Biochemist: An arginine stands out on a loop of our target, a cupin domain protein from Alistipes. How does the starting nanobody meet it?

Target sequence: MSRNPLRELRGDPGGESGGVVSADSREARTGSTTIVDTSESWDGTALPSYPAGTPRITILRITIAPGERLAMHRHPVINAGVVLQGELTVVAENGLSKTFSAGSGIVELVNTFHYGENQGTVPVDLVMFYAGGADLPLSVKR

Starting nanobody: QVQLQESGGGLVQAGGSLRLSCAASGSISSSDMMGWYRQAPGKQREFVAISRSGYPQYAGSVKGRFTISRDNAKNTVYLQMNSLEPEDTAVYYCNVLKRDDDYWGQGTQVTVSA

Predicted complex (target, then binder):
């Protein structure tokens, strides 16, 4: 609510001169930048529909220590997030992988087994949003 | 508890079709997830298709060739597999996710000859 979708203003009634909206908006005027906008998970697979029934939103802050690999798992719900620090490598069950840097958005695999891992030397820190339902877990371990 | 019984696997020539069935015993609702995973020799189990409340999701490699369907009255999920390729050769496993309870069948072999 505190940000307006806008791309600069200088008090000129018809002009659009002046500031620039960027990913680091502390130095720019009010605006927005798209981090991700897709109907596919990062591997190009079409996302499923949102769950029927009462929605349940969960947001997790996740930290992965350097050199650590999380267990292989799958998500029955759509989940997406932003890497805040470090580089997250996600490896799907078929061997396909992708690395996400700080500032990058991730739309995670749904129903497909995968794991996340920190191959770097700094902690990975990310925020993940889960679009779930009342009777759905966030993840199912293999 | 839920028990799963797959059927319909077998040997088929490339370009052919098979229909897999998986009947679930026990209490299954239409909002529970039912679907199929497969495991080829030397590979990890991979997602094929899943259905919840009439909305299917398919792996990219099978989209357009495979169709999942479900008969909730019979607690049965089907996988119609058309235009089969040798790369589809695998053991196909039925899966049911009911809340946190993850159920798997014993698997049915599908072999696609060139």
């Amino acid at each position: 609510m505190s940000r307006n979708p806008l791309r600069e203003l200088r008090g000129d009634p018809g002009g659009e001169s002046g500031g620039v909206v960027s990913a680091d908006s502390r130095e720019a005027r009010t605006g927005s930048t798209t981090i991700v906008d897709t109907s596919e998970s990062w591997d190009g697979t079409a996302l499923p529909s949102y769950p029927a029934g009462t929605p349940r939103i969960t947001i997790l802050r996740i930290t992965i220590a350097p050199g650590e690999r999380l267990a292989m798992h799958r998500h029955p719900v759509i989940n997406a997030g932003v890497v805040l620090q470090g580089e997250l490598t996600v490896v799907a069950e078929n061997g396909l992988s992708k690395t996400f840097s700080a500032g990058s958005g991730i739309v995670e695999l749904v129903n497909t087994f995968h794991y996340g891992e920190n191959q770097g030397t700094v902690p990975v820190d990310l925020v993940m949003f889960y679009a779930g339902g009342a009777d759905l877990p966030l993840s199912v371990k293999r | 508890q839920v028990q799963l019984q797959e059927s319909g696997g077998g040997l088929v020539q490339a370009g052919g079709s098979l229909r897999l069935s998986c009947a679930a015993s026990g209490s299954i609702s239409s909002s529970d997830m039912m679907g199929w995973y497969r495991q080829a020799p030397g590979k990890q189990r991979e997602f094929v298709a899943i259905s919840r409340s009439g909305y299917p999701q398919y792996a990219g490699s099978v989209k357009g060739r495979f169709t999942i369907s479900r008969d909730n009255a019979k607690n049965t999920v089907y996988l119609q597999m058309n235009s089969l390729e040798p790369e589809d050769t695998a053991v196909y496993y039925c899966n049911v996710l009911k809340r946190d309870d993850d159920y798997w069948g014993q698997g049915t072999q599908v072999t696609v000859s060139a």

Structural biologist: That is target Arg74, numbering each chain sequentially rather than by an antibody scheme. It forms a salt bridge with binder Asp102 and hydrogen bonds with binder Tyr37 and Asn95. All the structures and binding effects we discuss are computed, not measured.

Biochemist: The first trial makes Arg52Tyr and Ser53Tyr in the binder's CDR2. The arginine rests against target Leu136, and the serine grazes target Ala52. What happens?

Structural biologist: Predicted affinity rises, and this becomes the incumbent, the design that later replacements build on. Tyr52 keeps Leu136 and adds target Pro51, while Tyr53 settles against Ala52. Elsewhere, binder Ser31 reaches target Asp135, and framework contacts with target Glu93 and Thr112 drop away. Aromatic rings probably suit this nonpolar patch, though neither replacement can be credited alone.

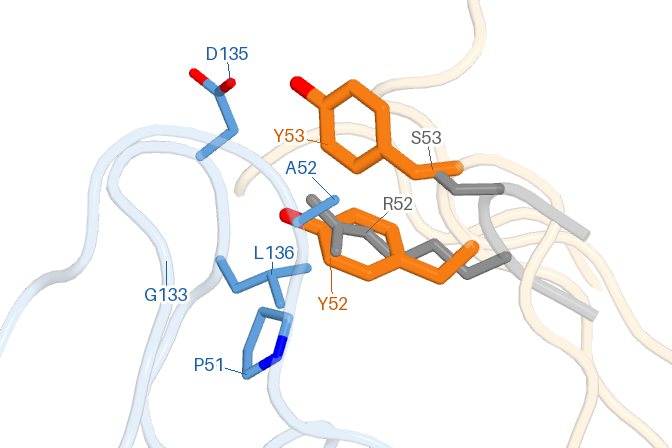
Arg52Tyr and Ser53Tyr, with old side chains gray, new ones orange, and target residues including Pro51, Ala52 and Leu136 blue. Throughout, dashed lines are the polar contacts of just the one model drawn; the text follows the consensus of the predictions, so the two can differ.

Biochemist: Next come Met33Tyr in CDR1 and Gln57Phe in CDR2. The methionine touches target Pro76 and Leu136; the glutamine lies against target Pro48 and hydrogen-bonds to Asn111.

Structural biologist: Predicted affinity falls sharply, and no reliable arrangement of the complex emerges. Phenylalanine cannot make glutamine's side-chain hydrogen bonds, and either ring might crowd the interface, but their effects cannot be separated.

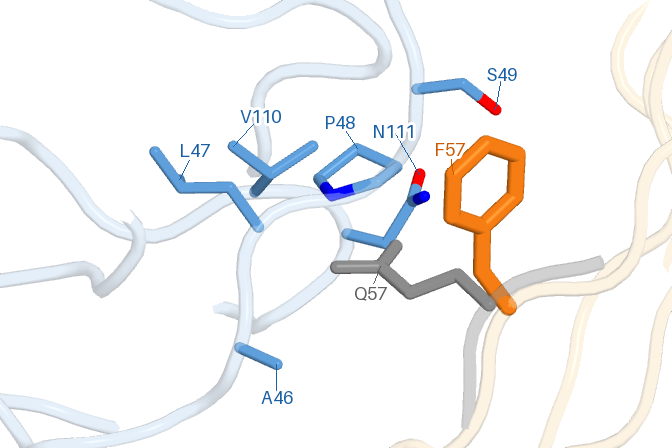
Gln57Phe, laid onto the earlier design's pose, near target Ala46, Pro48, Val110 and Asn111.

Biochemist: What about Ser31Asn in CDR1, where the serine sits against target Asp135?

Structural biologist: Predicted affinity is about the same, so the incumbent stays. The asparagine hydrogen-bonds to Asp135, but that bond may only repay the cost of taking both groups away from water.

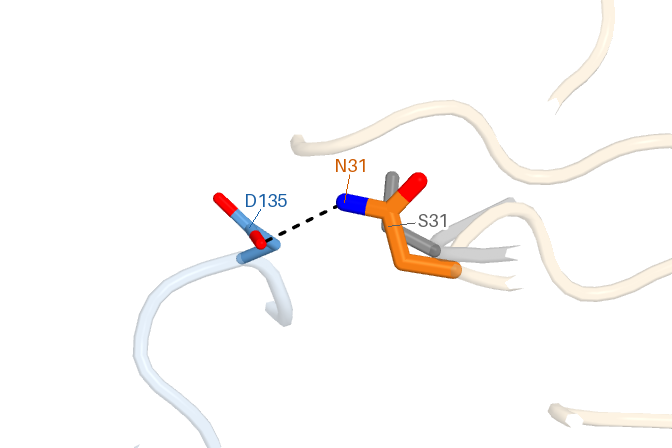
Ser31Asn beside target Asp135.

Biochemist: In CDR3, Asp102 pairs with target Arg74 and touches Val140. What does Asp102Glu do?

Structural biologist: It brings a large fall in predicted affinity, and the binder can no longer be placed with confidence. The charge is unchanged, so I suspect the extra methylene carries the carboxylate out of position for the arginine.

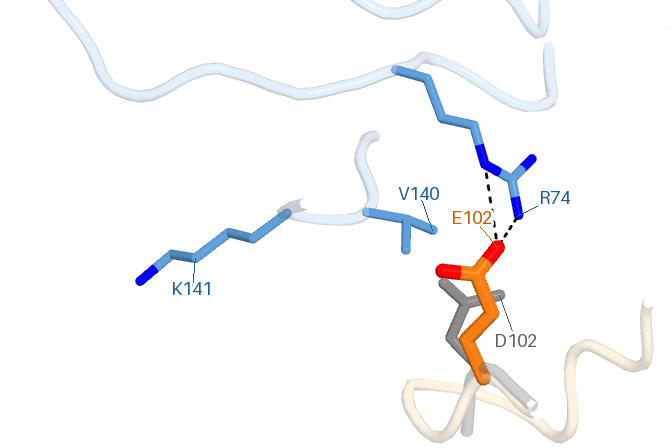
Asp102Glu with target Arg74, Val140 and Lys141.

Biochemist: Back in CDR2, Tyr55Ser removes a ring that leans on target Ala52.

Structural biologist: Predicted affinity rises, and Ser55 joins the incumbent. The serine only brushes target Ser49, but binder Gln57 regains a hydrogen bond to the backbone of target Val110, and binder Phe47 meets target Thr112 again. Binder Ser31 and Met33 lose target Asp135 and Leu136, respectively. A smaller residue may let CDR2 seat more comfortably.

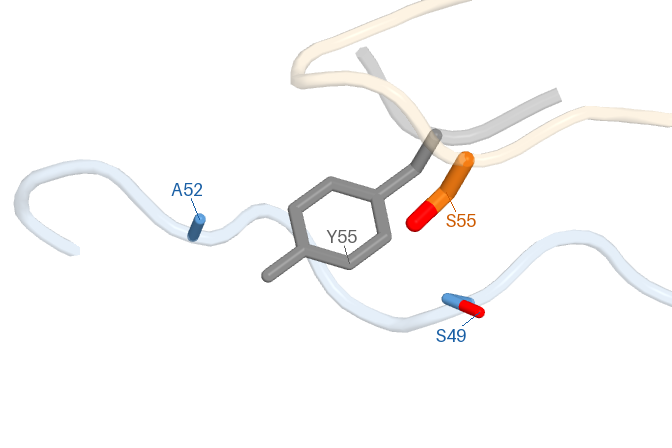
Tyr55Ser near target Ser49 and Ala52.

Biochemist: Then Tyr52Phe comes with Ser55Asp. The tyrosine contacts target Pro51 and Leu136, and the serine has that faint contact with Ser49.

Structural biologist: Predicted affinity falls steeply, leaving no trustworthy structure to inspect. The lost tyrosine hydroxyl could matter, or a carboxylate could be unwelcome near the target's backbone carbonyls. This trial cannot tell us which.

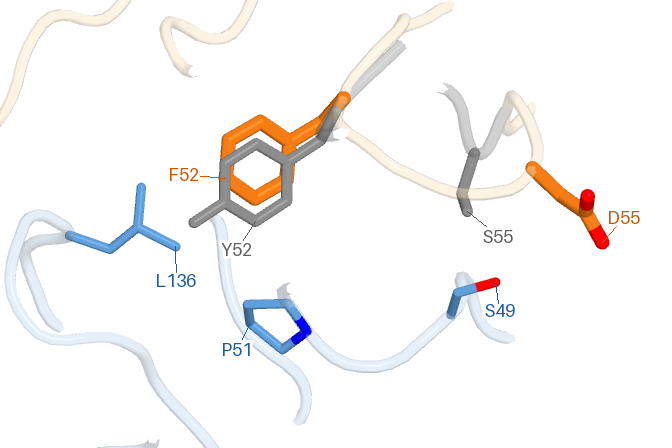
Tyr52Phe and Ser55Asp with target Ser49, Pro51 and Leu136.

Biochemist: How does Tyr58Trp fare? That CDR2 tyrosine hardly reaches target Thr45.

Structural biologist: Predicted affinity falls, so the tyrosine stays. Tryptophan makes the same marginal contact, and the contacts do not explain the loss.

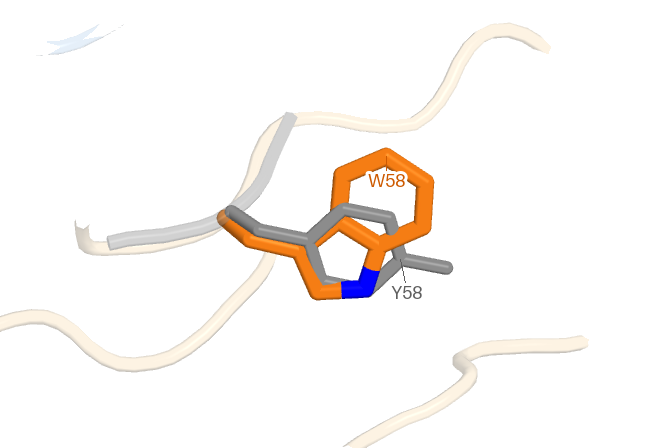
Tyr58Trp, with no target residue close enough to be drawn.

Biochemist: And Pro56Ile, at a CDR2 position without any steady contact with the target?

Structural biologist: Predicted affinity rises greatly, giving a new incumbent. The isoleucine itself only skims target Pro48 and Ser49, but its neighbours engage. Binder Tyr53 adds contact with target Pro51 and a backbone-to-backbone hydrogen bond with Ala52, while binder Ser55 hydrogen-bonds to the backbone of target Ser49. Binder Phe47 gives up target Thr112. Proline restricts backbone geometry, so removing it plausibly frees CDR2 to fit along the target loop.

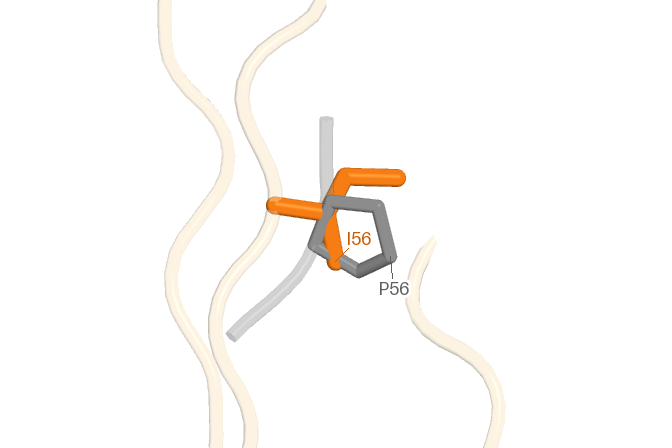
Pro56Ile, with no target residue near enough to be shown.

Biochemist: Arg99Gly removes a CDR3 side chain that lightly touches target Asp135 and Pro137.

Structural biologist: There is little change in predicted affinity, and the incumbent keeps its arginine. Glycine retains the same faint contacts, suggesting that the positive charge contributes little despite the nearby aspartate.

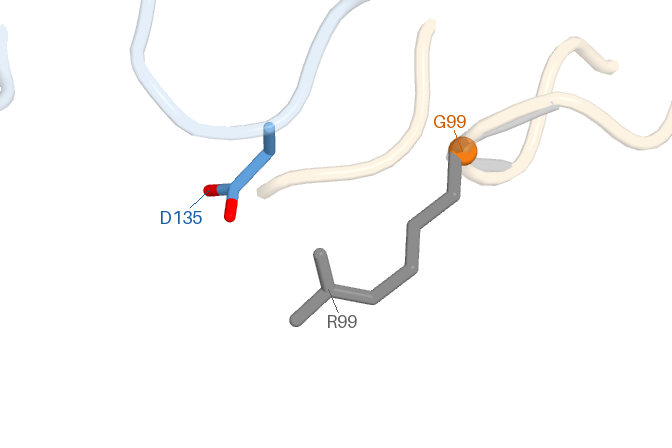
Arg99Gly beside target Asp135.

Biochemist: Binder Ser55 now bonds to the backbone of target Ser49 and rests on Pro51. What follows from Ser55Asn?

Structural biologist: A steep fall in predicted affinity. Asparagine hydrogen-bonds to the backbone of target Ser49 and Tyr50, but binder Tyr53 loses its contacts with target Pro51 and Gly53 and its backbone bond to Ala52. The larger side chain seems to make its own bonds at the price of displacing its neighbour.

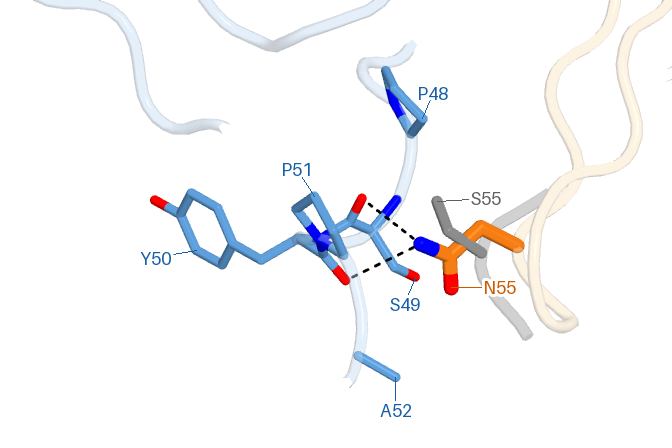
Ser55Asn along the target loop from Pro48 to Ala52.

Biochemist: Ile56Leu moves the branch point of a side chain that just skims target Pro48 and Ser49.

Structural biologist: Predicted affinity holds roughly level, and isoleucine stays. The leucine's backbone hydrogen-bonds to target Ser49, while target Glu93 loses its bond to the backbone of binder Phe47 and touches binder Gln44. The tie fits the idea that losing proline matters more than the exact shape of its successor.

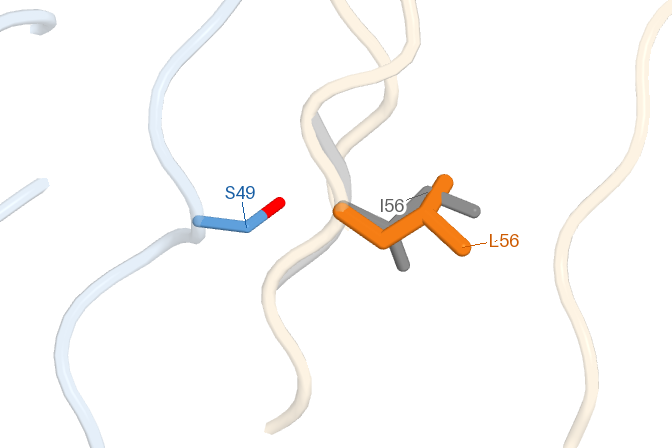
Ile56Leu beside target Ser49.

Biochemist: What about Ser55Phe, which puts a ring where the serine meets target Ser49 and Pro51?

Structural biologist: Predicted affinity falls a long way. The ring lies against target Pro48, Ser49 and Pro51, but the serine's hydrogen bond is gone, and binder Tyr53 loses the same contacts as with asparagine. Tyrosine, asparagine and phenylalanine all do worse than serine here, which points to limited room.

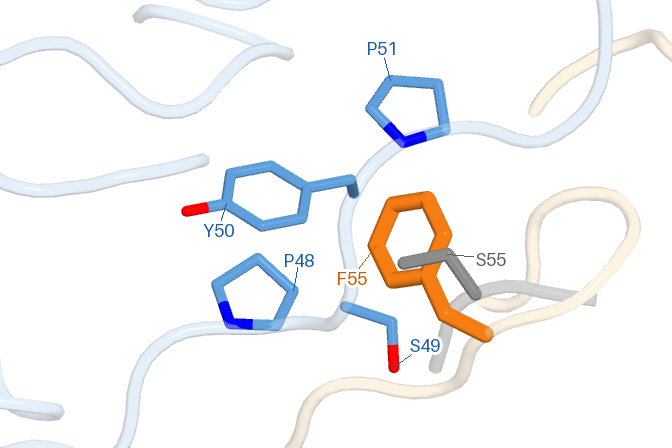
Ser55Phe with target Pro48, Ser49, Tyr50 and Pro51.

Biochemist: Asp102Leu puts a nonpolar side chain in place of the aspartate that contacts target Arg74 and Val140.

Structural biologist: Predicted affinity falls heavily, and the binding geometry becomes uncertain. Leucine is branched like aspartate but cannot form a salt bridge. Taken with the glutamate result, this suggests that the position needs both the charge and the short reach.

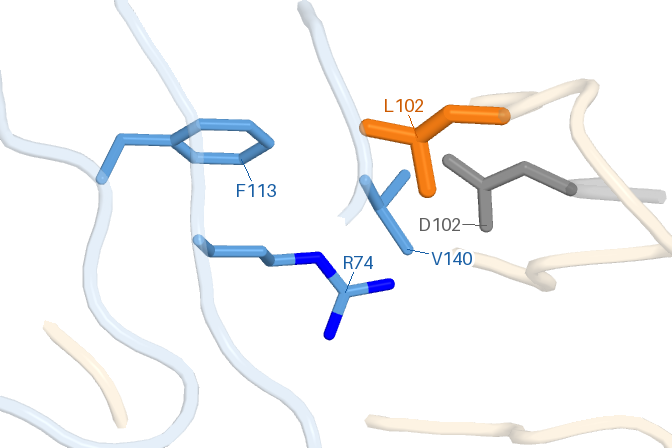
Asp102Leu with target Arg74, Phe113 and Val140.

Biochemist: In the incumbent, Gln57 hydrogen-bonds to target Asn111 and to the backbone of Ala46 and Val110, and touches Pro48. How does Gln57Arg do?

Structural biologist: The fall in predicted affinity is large, with no dependable model of the complex. Glutamine's amide both donates and accepts hydrogen bonds. Arginine is longer and charged, and its side chain only donates, so it probably cannot fit the same network.

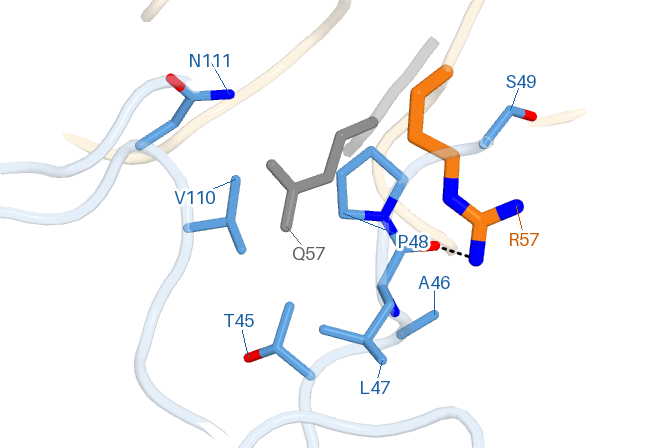
Gln57Arg among target Ala46, Pro48, Val110 and Asn111.

Biochemist: Now Tyr52Leu is paired with Leu97Gln. The tyrosine covers target Pro51 and Leu136, and the CDR3 leucine nestles among target Pro76, Pro137 and Val140.

Structural biologist: Predicted affinity falls far below the incumbent's, and where the binder would sit is unclear. A polar amide may suit that hydrophobic cluster poorly, and leucine may not span what the ring covers. Either or both could be responsible.

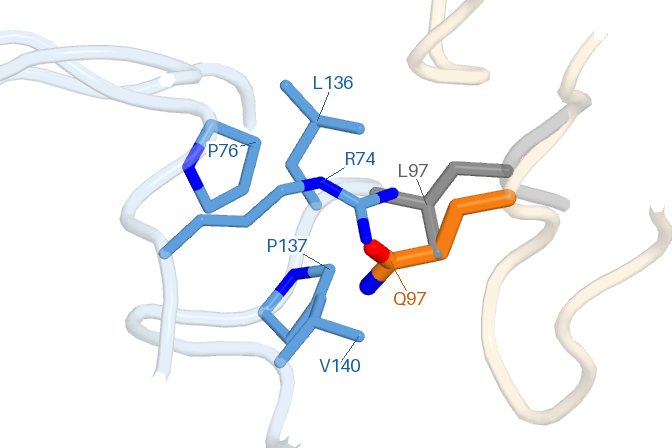
Leu97Gln, laid onto the earlier design's pose, near target Pro76, Pro137 and Val140.

Biochemist: And Arg99Trp, where the arginine makes only glancing contact with target Asp135 and Pro137?

Structural biologist: Predicted affinity falls sharply. Tryptophan presses against target Asp135 and Leu136, while binder Tyr53 loses target Pro51. Since glycine is tolerated, the likelier cause is the bulky ring shifting the binder, though these contact changes hardly account for so large a loss.

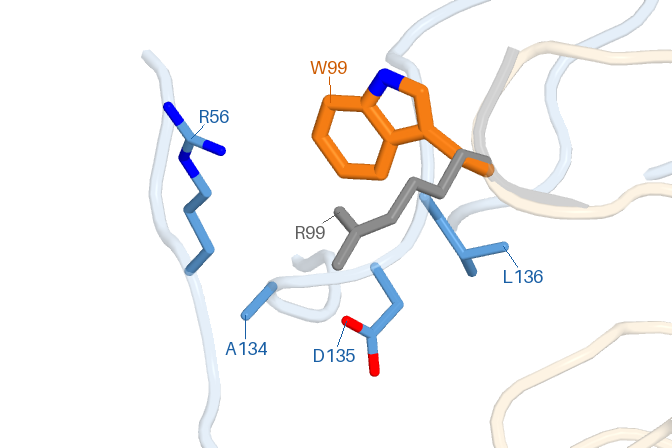
Arg99Trp with target Arg56, Ala134, Asp135 and Leu136.

Biochemist: Which design comes out best overall?

Structural biologist: The one carrying Arg52Tyr, Ser53Tyr, Tyr55Ser and Pro56Ile. Its predicted affinity is far above that of the starting nanobody, and its interface is modelled with confidence.

Final nanobody: QVQLQESGGGLVQAGGSLRLSCAASGSISSSDMMGWYRQAPGKQREFVAISYYGSIQYAGSVKGRFTISRDNAKNTVYLQMNSLEPEDTAVYYCNVLKRDDDYWGQGTQVTVSA

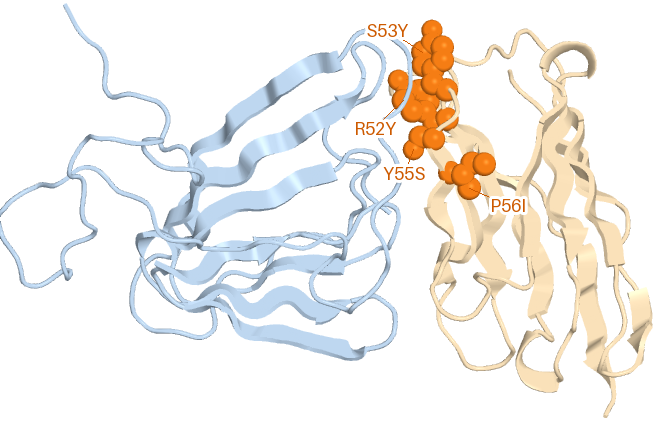
The whole final complex, with the target pale blue, the binder pale orange and the side chains that differ from the start as orange spheres.

Biochemist: So what does this target want from a binder?

Structural biologist: The predictions favor an aspartate at binder position 102 to meet target Arg74, and a glutamine at 57 to bond with target Asn111 and the nearby backbone. Binder Tyr37 and Asn95 also bond to the arginine, and nonpolar contact comes from binder Met33 and Leu97 around target Pro76, binder Phe47 and Ile50 against target Asn111, and binder Trp104 on target Phe113, although no trial isolates these supporting residues.

Along the target loop from Pro48 to Gly53, the predictions favor tyrosines at binder positions 52 and 53, taken as a pair, a small serine at 55, and isoleucine or leucine instead of proline at 56. They disfavor larger side chains at 55, arginine at 57, tryptophan at 58 or 99, and a longer or nonpolar residue at 102. Above all, they argue against gaining a contact at one position by pulling its neighbours off the target.